Editing a minibinder against a nuclear transport factor 2 family protein

The starting design is a 93-residue minibinder with this sequence: EEFGEFRGNVPVSPEDLERLRRRPKRIVVYRPRTGEVLEELLVIVIPEGDYWKVLVLFRGEVYEAYARSKYQLFRKLLRLVRREYPDVDLEAR

Its target is a nuclear transport factor 2 family protein from Acetobacteraceae, possibly a single domain of it: MAIDLPPPIAHFIETTNTGDTANFLNCFTADAFLADWGRNYQGKAGIARWNRSDNIGVHAYLVPLEVHMITTGYSVTIKVTGKGFNGVGTMKFQLQDNQIVGLIIE

Folding the sequences together gives this model.
């Protein structure tokens, strides 16, 4: 079965995989938060720092394996490859008005 | 310099030891040529300002380093592990 993702999550993955930093940041609301293994990044400025240190900036490549709804939005199982992090993890997306307002990476 | 490499024989607070026991991140050490899994690292990251304090349990010892990102953390972990296993990679679970 093809993975049918809400558009902002699909855009997050596509912009990451193509290295499109400007459109990557446009996936998020201005005050969105991102939490990665307990480290918090607030707003687009914080998320841009994360993107440089742990995502596009280190050539991450994301493959969604599974998606399901949770109380707070969507939980996506993602295989990540890149120069820093490799493995399978969970990304929990909170969405509002077709944008990401929160992302928790476990 | 970015806080140096992992160092062993560091004092560890009771709270951090409990974190290693309860909710560690688990990172598999494997040989990419064969797929052989050699062991599993138990890791915690503790936010301290703009950095993480990182503790890892490896071969029965606790090691400590500091990292600015998950990328830097993984690079330091790989260097630590390759002291014992030169031909391995890491994979988070």
């Amino acid at each position: 079965m093809a993975i049918d993702l809400p558009p902002p999550i699909a855009h997050f993955i596509e912009t990451t995989n193509t290295g499109d930093t400007a459109n990557f940041l446009n996936c998020f609301t201005a005050d969105a938060f991102l939490a990665d293994w307990g480290r918090n990044y607030q707003g687009k400025a914080g998320i841009a720092r994360w993107n440089r240190s742990d995502n596009i900036g280190v050539h991450a490549y994301l493959v969604p394996l599974e998606v399901h709804m949770i109380t707070t939005g969507y939980s996506v199982t993602i295989k990540v490859t890149g120069k820093g992090f490799n493995g399978v993890g969970t990304m929990k997306f909170q969405l509002q008005d077709n944008q990401i307002v929160g992302l928790i990476i476990e | 310099e970015e806080f140096g490499e992992f160092r062993g024989n560091v004092p560890v607070s009771p709270e951090d030891l409990e974190r290693l026991r309860r909710r560690p991140k688990r990172i598999v050490v494997y040989r990419p040529r064969t797929g052989e899994v050699l062991e599993e690292l138990l890791v915690i990251v503790i936010p301290e300002g703009d950095y993480w304090k990182v503790l890892v349990l490896f071969r029965g010892e606790v090691y400590e380093a500091y990292a600015r990102s998950k990328y830097q953390l993984f690079r330091k972990l790989l260097r630590l592990v390759r002291r014992e296993y030169p031909d391995v990679d890491l994979e988070a679970r």

Structures and binding effects here are all computed, so experiments might tell a different story.

The binder's second helix rests on the target's loops. From it, K70 forms a salt bridge with target D36, Y71 lies against target V58, K83 and G84, and F74 covers target W37, G84 and F85. The binder's K25 and V45 also touch target W37, while its D50, W52 and R68 meet target R39. Its fifth strand pairs with the backbone of target N86 and V88 through A92.

Each round edits the parent sequence, meaning the best design so far, and is judged against it. Positions and residues belong to the binder unless marked as the target's.

Round 1. Is R to Q at position 68 predicted to make a better or a worse binder?

Result: Neither; predicted binding stays comparable, and the parent sequence stands. This loop residue makes a backbone hydrogen bond to target R39 as either arginine or glutamine, which suggests its positive charge is dispensable.

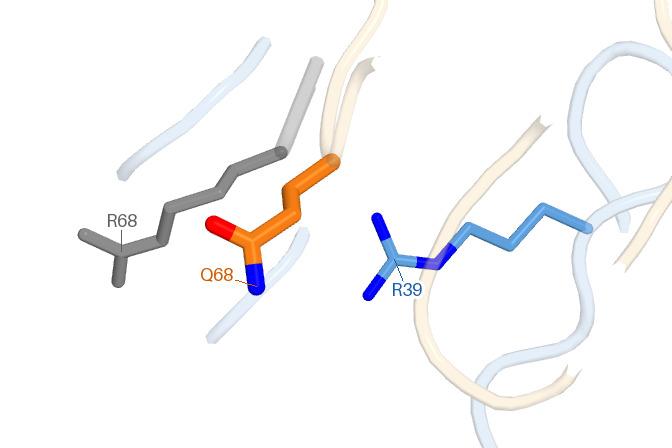
R to Q at position 68 beside target R39, with the old side chain gray, the new one orange and target residues blue. In every panel, a dashed line is a polar contact in that particular model; the discussion ignores those that don't recur across predictions.

Round 2. What is the expected affinity change for K to A at position 70 with A to V at position 92?

Result: A large predicted decrease, and both edits are dropped. The variant cannot be placed on the target with confidence. Alanine cannot supply K70's salt bridge to target D36, and branched valine may crowd target F85 where A92 pairs with the target's backbone. Either edit could be responsible.

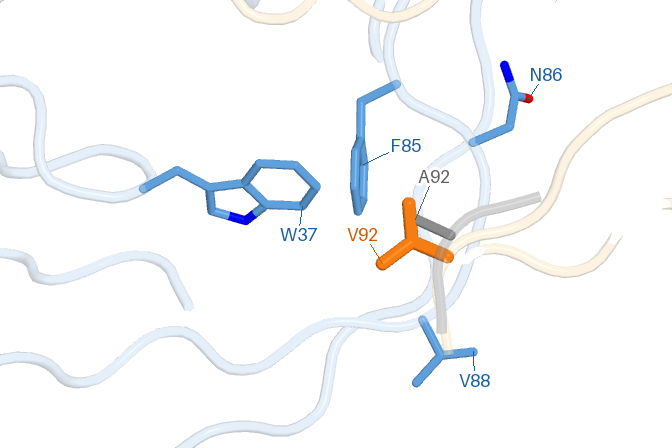
A to V at position 92, with target W37, F85, N86 and V88.

Round 3. Is weaker binding predicted with E to L at position 91?

Result: No, comparable binding is predicted, and the parent sequence is unchanged. On the fifth strand, glutamate rests against target G87, and leucine reaches target N86 as well. Meanwhile K70 loses its packing on target F85, so the differences may offset each other.

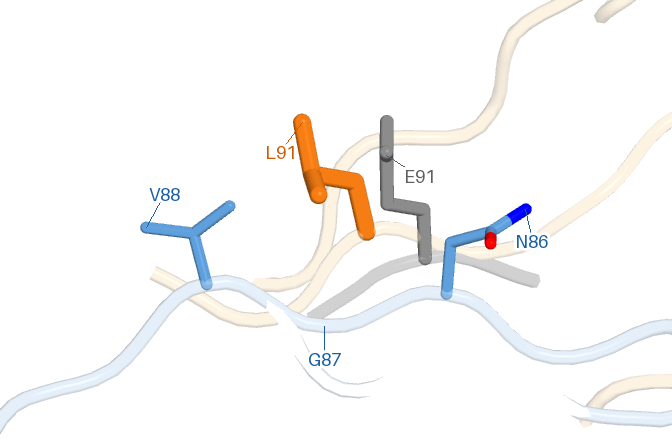
E to L at position 91, with target N86, G87 and V88.

Round 4. How does K to E at position 25 with F to N at position 74 look for predicted binding?

Result: Poor; predicted binding deteriorates, and neither edit is kept. Position 25, on the first strand, still touches target W37. On the helix, the smaller, polar N74 keeps target F85 but loses target W37 and G84, although I27 now reaches target F85. Lost aromatic packing is a plausible cause, but so is the charge reversal.

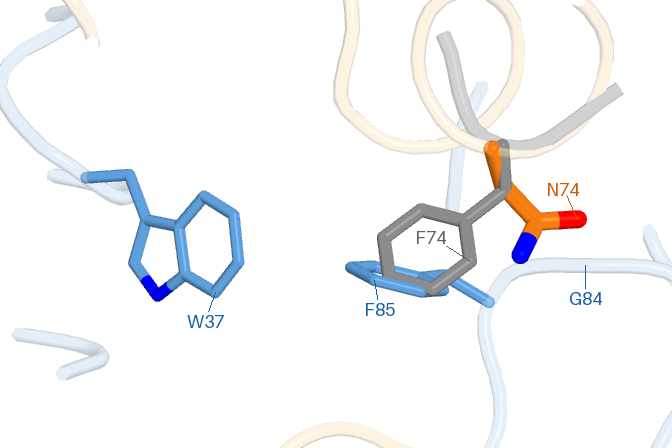
F to N at position 74, with target W37, G84 and F85.

Round 5. Would K to R at position 25 with W to D at position 52 be a gain or a loss?

Result: A predicted gain, and this variant becomes the parent sequence. On the third strand, W52 only lay against target R39, whereas D52 forms a salt bridge with it. R25 keeps the contact with target W37, and R75 gains a hydrogen bond to the backbone of target K83. Charge pairing is an attractive explanation, though neither edit is tested alone.

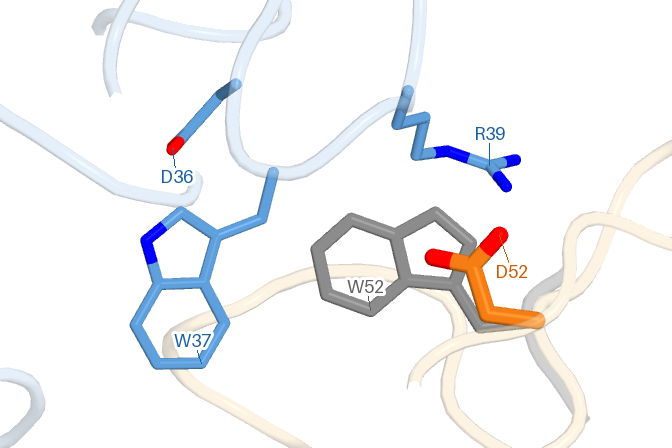
W to D at position 52, with target D36, W37 and R39.

Round 6. Is E to K at position 91 expected to give a better or a worse binder?

Result: A worse binder in the prediction, so glutamate stays. Both side chains only graze target N86 and G87, but neighbouring A92 loses its backbone hydrogen bond to target V88. The cost may come from disturbed strand pairing.

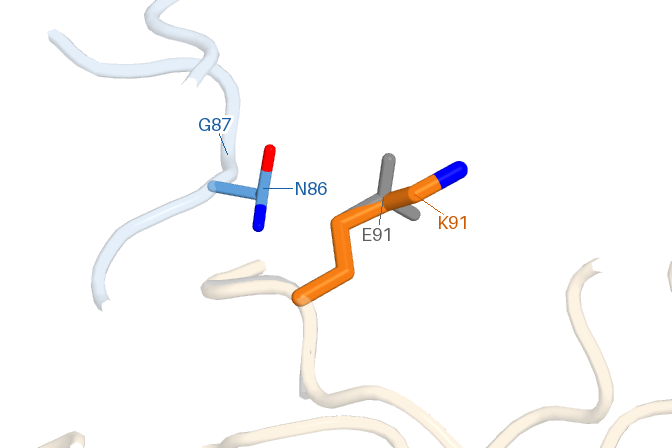
E to K at position 91, with target N86 and G87.

Round 7. What affinity change is expected from R to I at position 25?

Result: A predicted decrease, so arginine is retained. Both residues lie against target W37, and the contacts do not explain the difference. A long, positive side chain may suit the tryptophan ring better than a short, branched one.

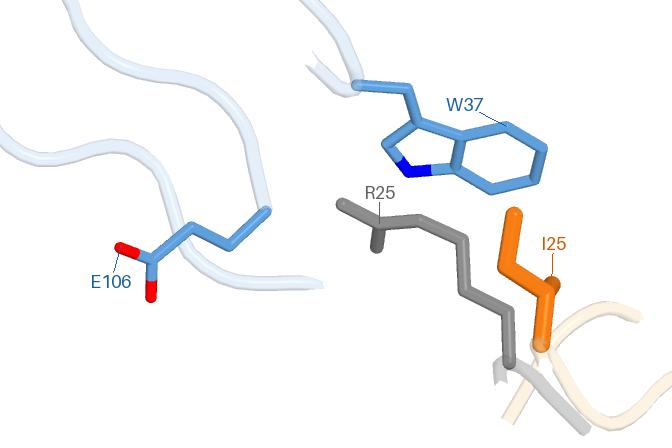
R to I at position 25, with target W37 and E106.

Round 8. Is the variant with E to G at position 91 predicted to bind less well than the parent sequence?

Result: Yes, weaker binding is predicted, and the edit is discarded. The faint contacts shift from target N86 and G87 to target F85 and N86, and A92 loses its backbone hydrogen bond to target N86. Flexible glycine may loosen the strand. Both lysine and glycine here cost A92 some pairing, while the tolerated leucine does not.

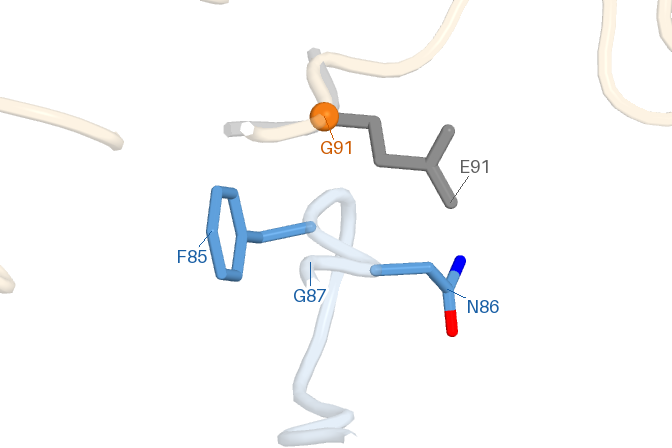
E to G at position 91, with target F85, N86 and G87.

Round 9. How does K to R at position 70 look for modelled binding?

Result: Unfavorable; modelled binding weakens, so lysine stays. Arginine preserves the salt bridge to target D36, the packing on target W37 and the backbone hydrogen bond to target D54, but loses target F85. Since that contact also disappears harmlessly in round 3, the wider issue may be how arginine's broad tip fits this site.

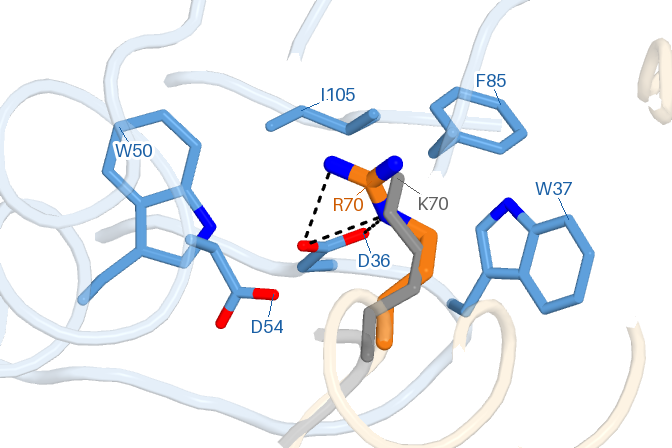
K to R at position 70, with target D36, W37, D54 and F85 among the residues drawn.

Round 10. Would S to R at position 69 be a gain or a loss for predicted binding?

Result: A large predicted loss, and serine is kept. S69 sits in the loop just before the second helix, brushing target S53 and D54. With arginine, no reliable bound arrangement emerges. There may be too little room for a long side chain, even near an acidic residue.

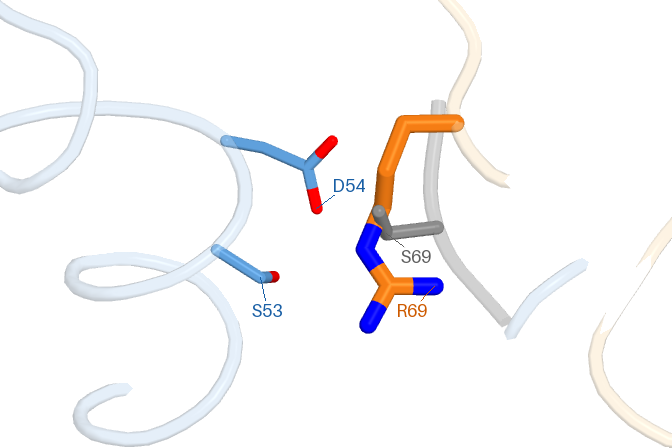
S to R at position 69, with target S53 and D54.

Round 11. Is the binder predicted to be better or worse with D to E at position 50?

Result: Neither; it is predicted to stay comparable, and the parent sequence holds. Both acidic residues make a backbone hydrogen bond to target R39 from this loop, so the extra length seems to matter little.

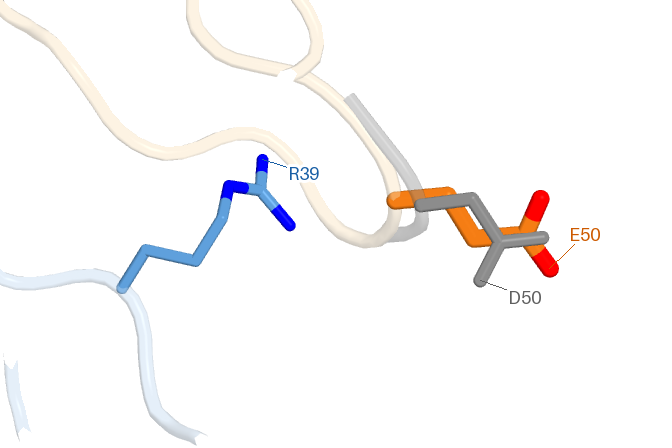
D to E at position 50, with target R39.

Round 12. What is the expected affinity change for F to W at position 74?

Result: A predicted increase, making this the new parent sequence. Tryptophan gives up phenylalanine's contact with target W37, but keeps target G84 and F85, extends to target N86 and hydrogen-bonds to the backbone of target G84. Its larger ring carries an NH donor that phenylalanine lacks, which probably suits the exposed backbone of this loop.

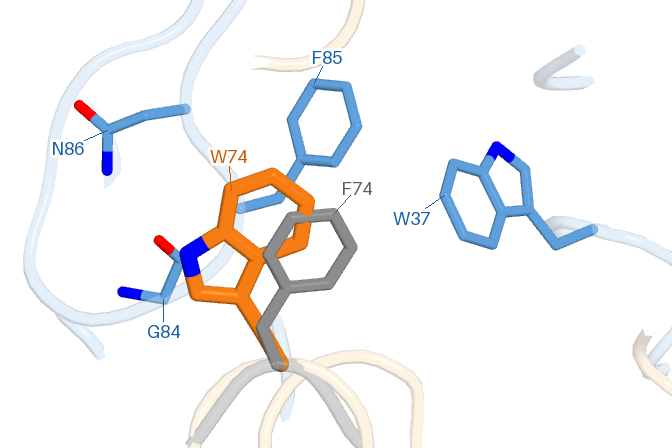
F to W at position 74, with target W37, G84, F85 and N86.

Round 13. Is weaker binding expected from V to M at position 45 with D to L at position 52?

Result: Yes, much weaker binding is expected, and both edits are dropped. On the second strand, methionine presses on target W37, which valine only grazes in the parent sequence. Leucine gives up the salt bridge to target R39 and finds no lasting contact. This fits a need for an acid at 52, though methionine may contribute to the loss.

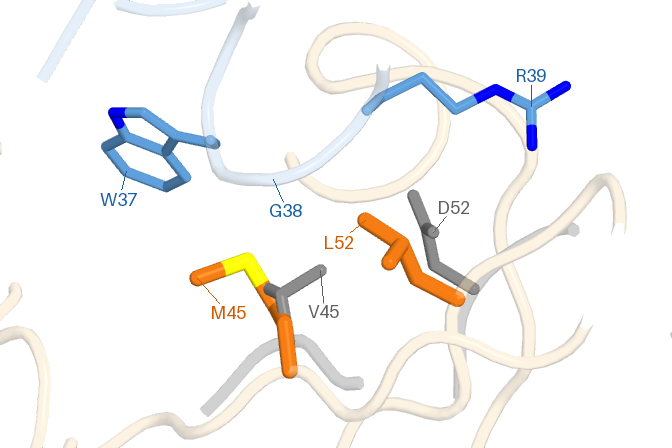
D to L at position 52 and V to M at position 45, with target W37, G38 and R39.

Round 14. How does I to G at position 27 with D to R at position 50 look for computed binding?

Result: Poor; predicted binding declines, and neither edit survives. Glycine loses the first strand's light touch on target W37. R50 only brushes target R39, whose backbone hydrogen bond passes to G49. W74 shifts toward target W37 and loses its hold on target G84, while Y71 loses target K83. Repulsion between arginines or a loosened strand could be moving the helix.

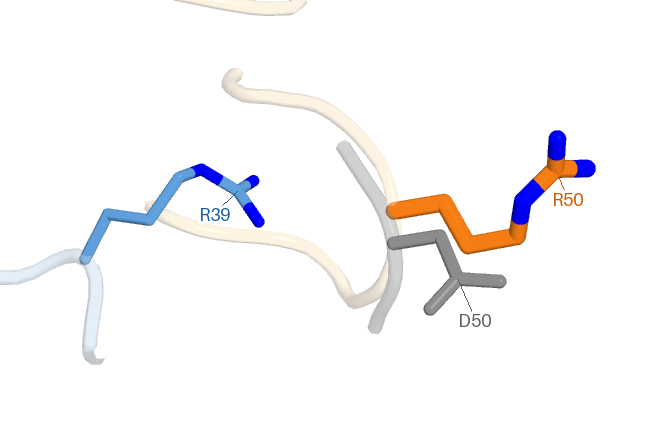
D to R at position 50, with target R39.

Round 15. Would P to Q at position 47 with A to L at position 92 be a gain or a loss?

Result: A predicted loss, so the parent sequence stays. On the second strand, glutamine adds faint contacts with target R39 and N40 to proline's with target G38. L92 reaches target W37 as well as F85, but loses the backbone hydrogen bond to target V88. Bulk at 92 may strain the pairing, though its effect is not isolated.

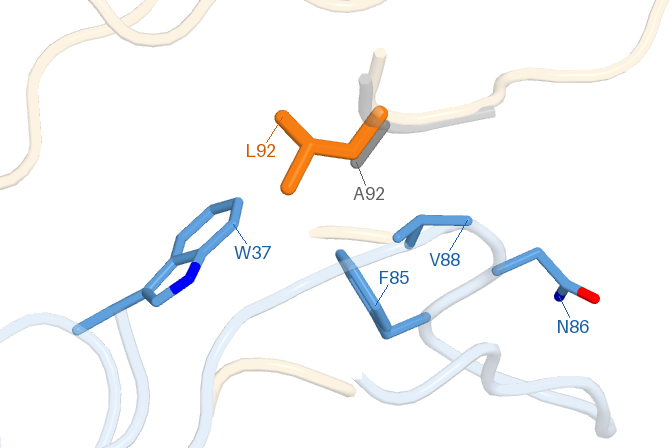
A to L at position 92, with target W37, F85, N86 and V88.

Round 16. Is R to K at position 68 with L to K at position 90 predicted to make a better or a worse binder?

Result: A far worse binder by prediction, with no dependable pose, and both edits are discarded. In the parent sequence R68 only skims target R39 and Y41, and L90 skims target N86, so contacts explain little. Since 68 accepts glutamine, suspicion leans toward L90, which may help anchor the fifth strand in the binder's fold.

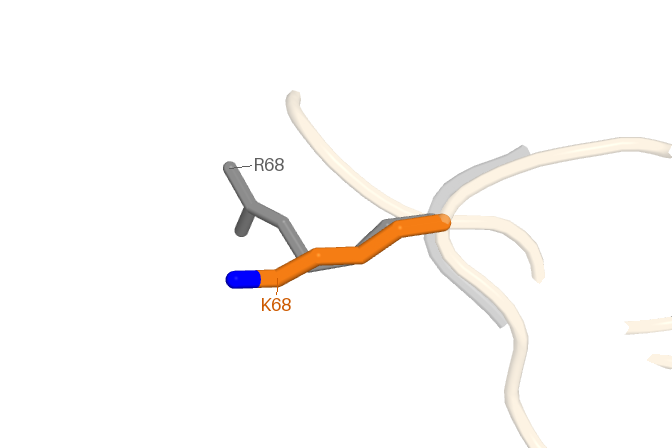
R to K at position 68, with the variant laid onto the earlier design's pose and no target residue near enough to draw.

Round 17. What affinity change is expected from P to L at position 47?

Result: None to speak of in the prediction, so proline stays. Leucine packs against target G38 and R39, where proline barely reaches target G38. More contact at this spot appears to bring no benefit.

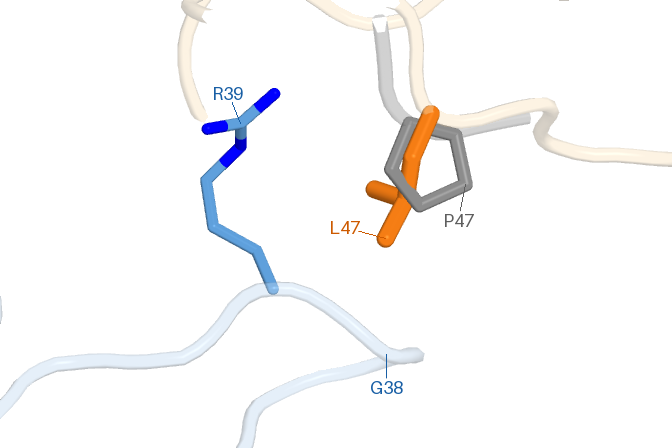
P to L at position 47, with target G38 and R39.

Round 18. Is the variant with F to L at position 3 and R to P at position 93 expected to bind less well than the parent sequence?

Result: No; better binding is predicted, and both edits enter the parent sequence. Position 3, in a loop, has no steady target contact as either residue, and terminal position 93 only grazes target V88 before and after. The contacts do not explain the gain. Proline might steady the chain beside A92, but either edit could be responsible.

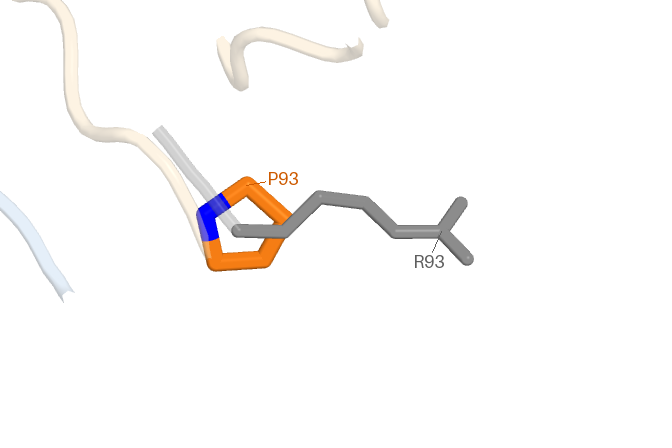
R to P at position 93, with no target residue close enough to draw.

Round 19. How does R to M at position 25 with Y to M at position 71 look for predicted binding?

Result: Very poor; predicted binding falls sharply, and neither edit is kept. The variant has no trustworthy placement on the target. The edits remove the positive charge beside target W37 and the helix's aromatic ring against target V58, K83 and G84. Flexible methionine may replace neither well, but the two effects cannot be separated.

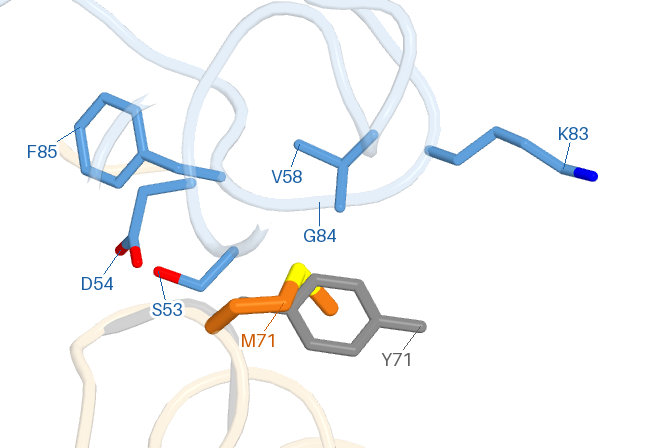
Y to M at position 71, with target D54, V58, K83 and G84 among the residues drawn.

The best design comes from round 18. It carries F to L at position 3, K to R at 25, W to D at 52, F to W at 74 and R to P at 93. It is predicted to bind far better than the starting design, with a confidently modelled interface.

Its sequence is: EELGEFRGNVPVSPEDLERLRRRPRRIVVYRPRTGEVLEELLVIVIPEGDYDKVLVLFRGEVYEAYARSKYQLWRKLLRLVRREYPDVDLEAP

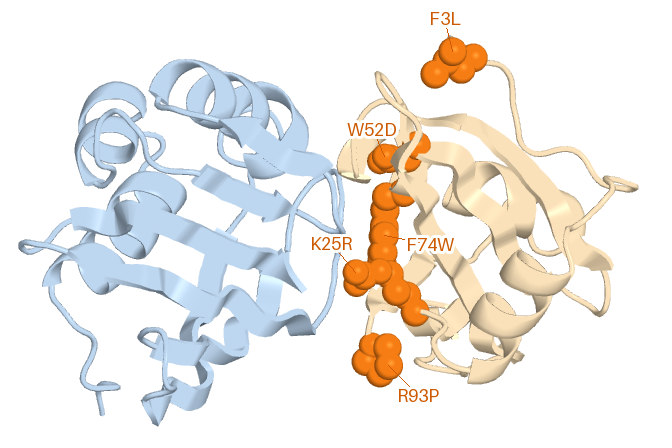
The whole final complex, with the target pale blue, the binder pale orange and side chains that differ from the start as orange spheres.

Against this target, the predictions favor a helix with lysine at 70 to pair with target D36 and lie against target W37 and F85, and tryptophan at 74 to cover the target's G84 to N86 loop and hydrogen-bond to its backbone. Y71 and R75 extend that grip around target K83. The best design also surrounds target W37 with R25, V45 and L73, offers aspartate at 52 to target R39, and keeps a small alanine at 92 for backbone pairing with target N86 and V88, although support for D52, Y71 and A92 comes from paired edits.

The predictions disfavor arginine at 69 or 70, isoleucine at 25, and lysine or glycine at 91. Less certainly, they argue against a positive charge at 50 or 90, a hydrophobic residue at 52 and bulk at 92. Added hydrophobic contact at 47 or 91 brings no predicted benefit.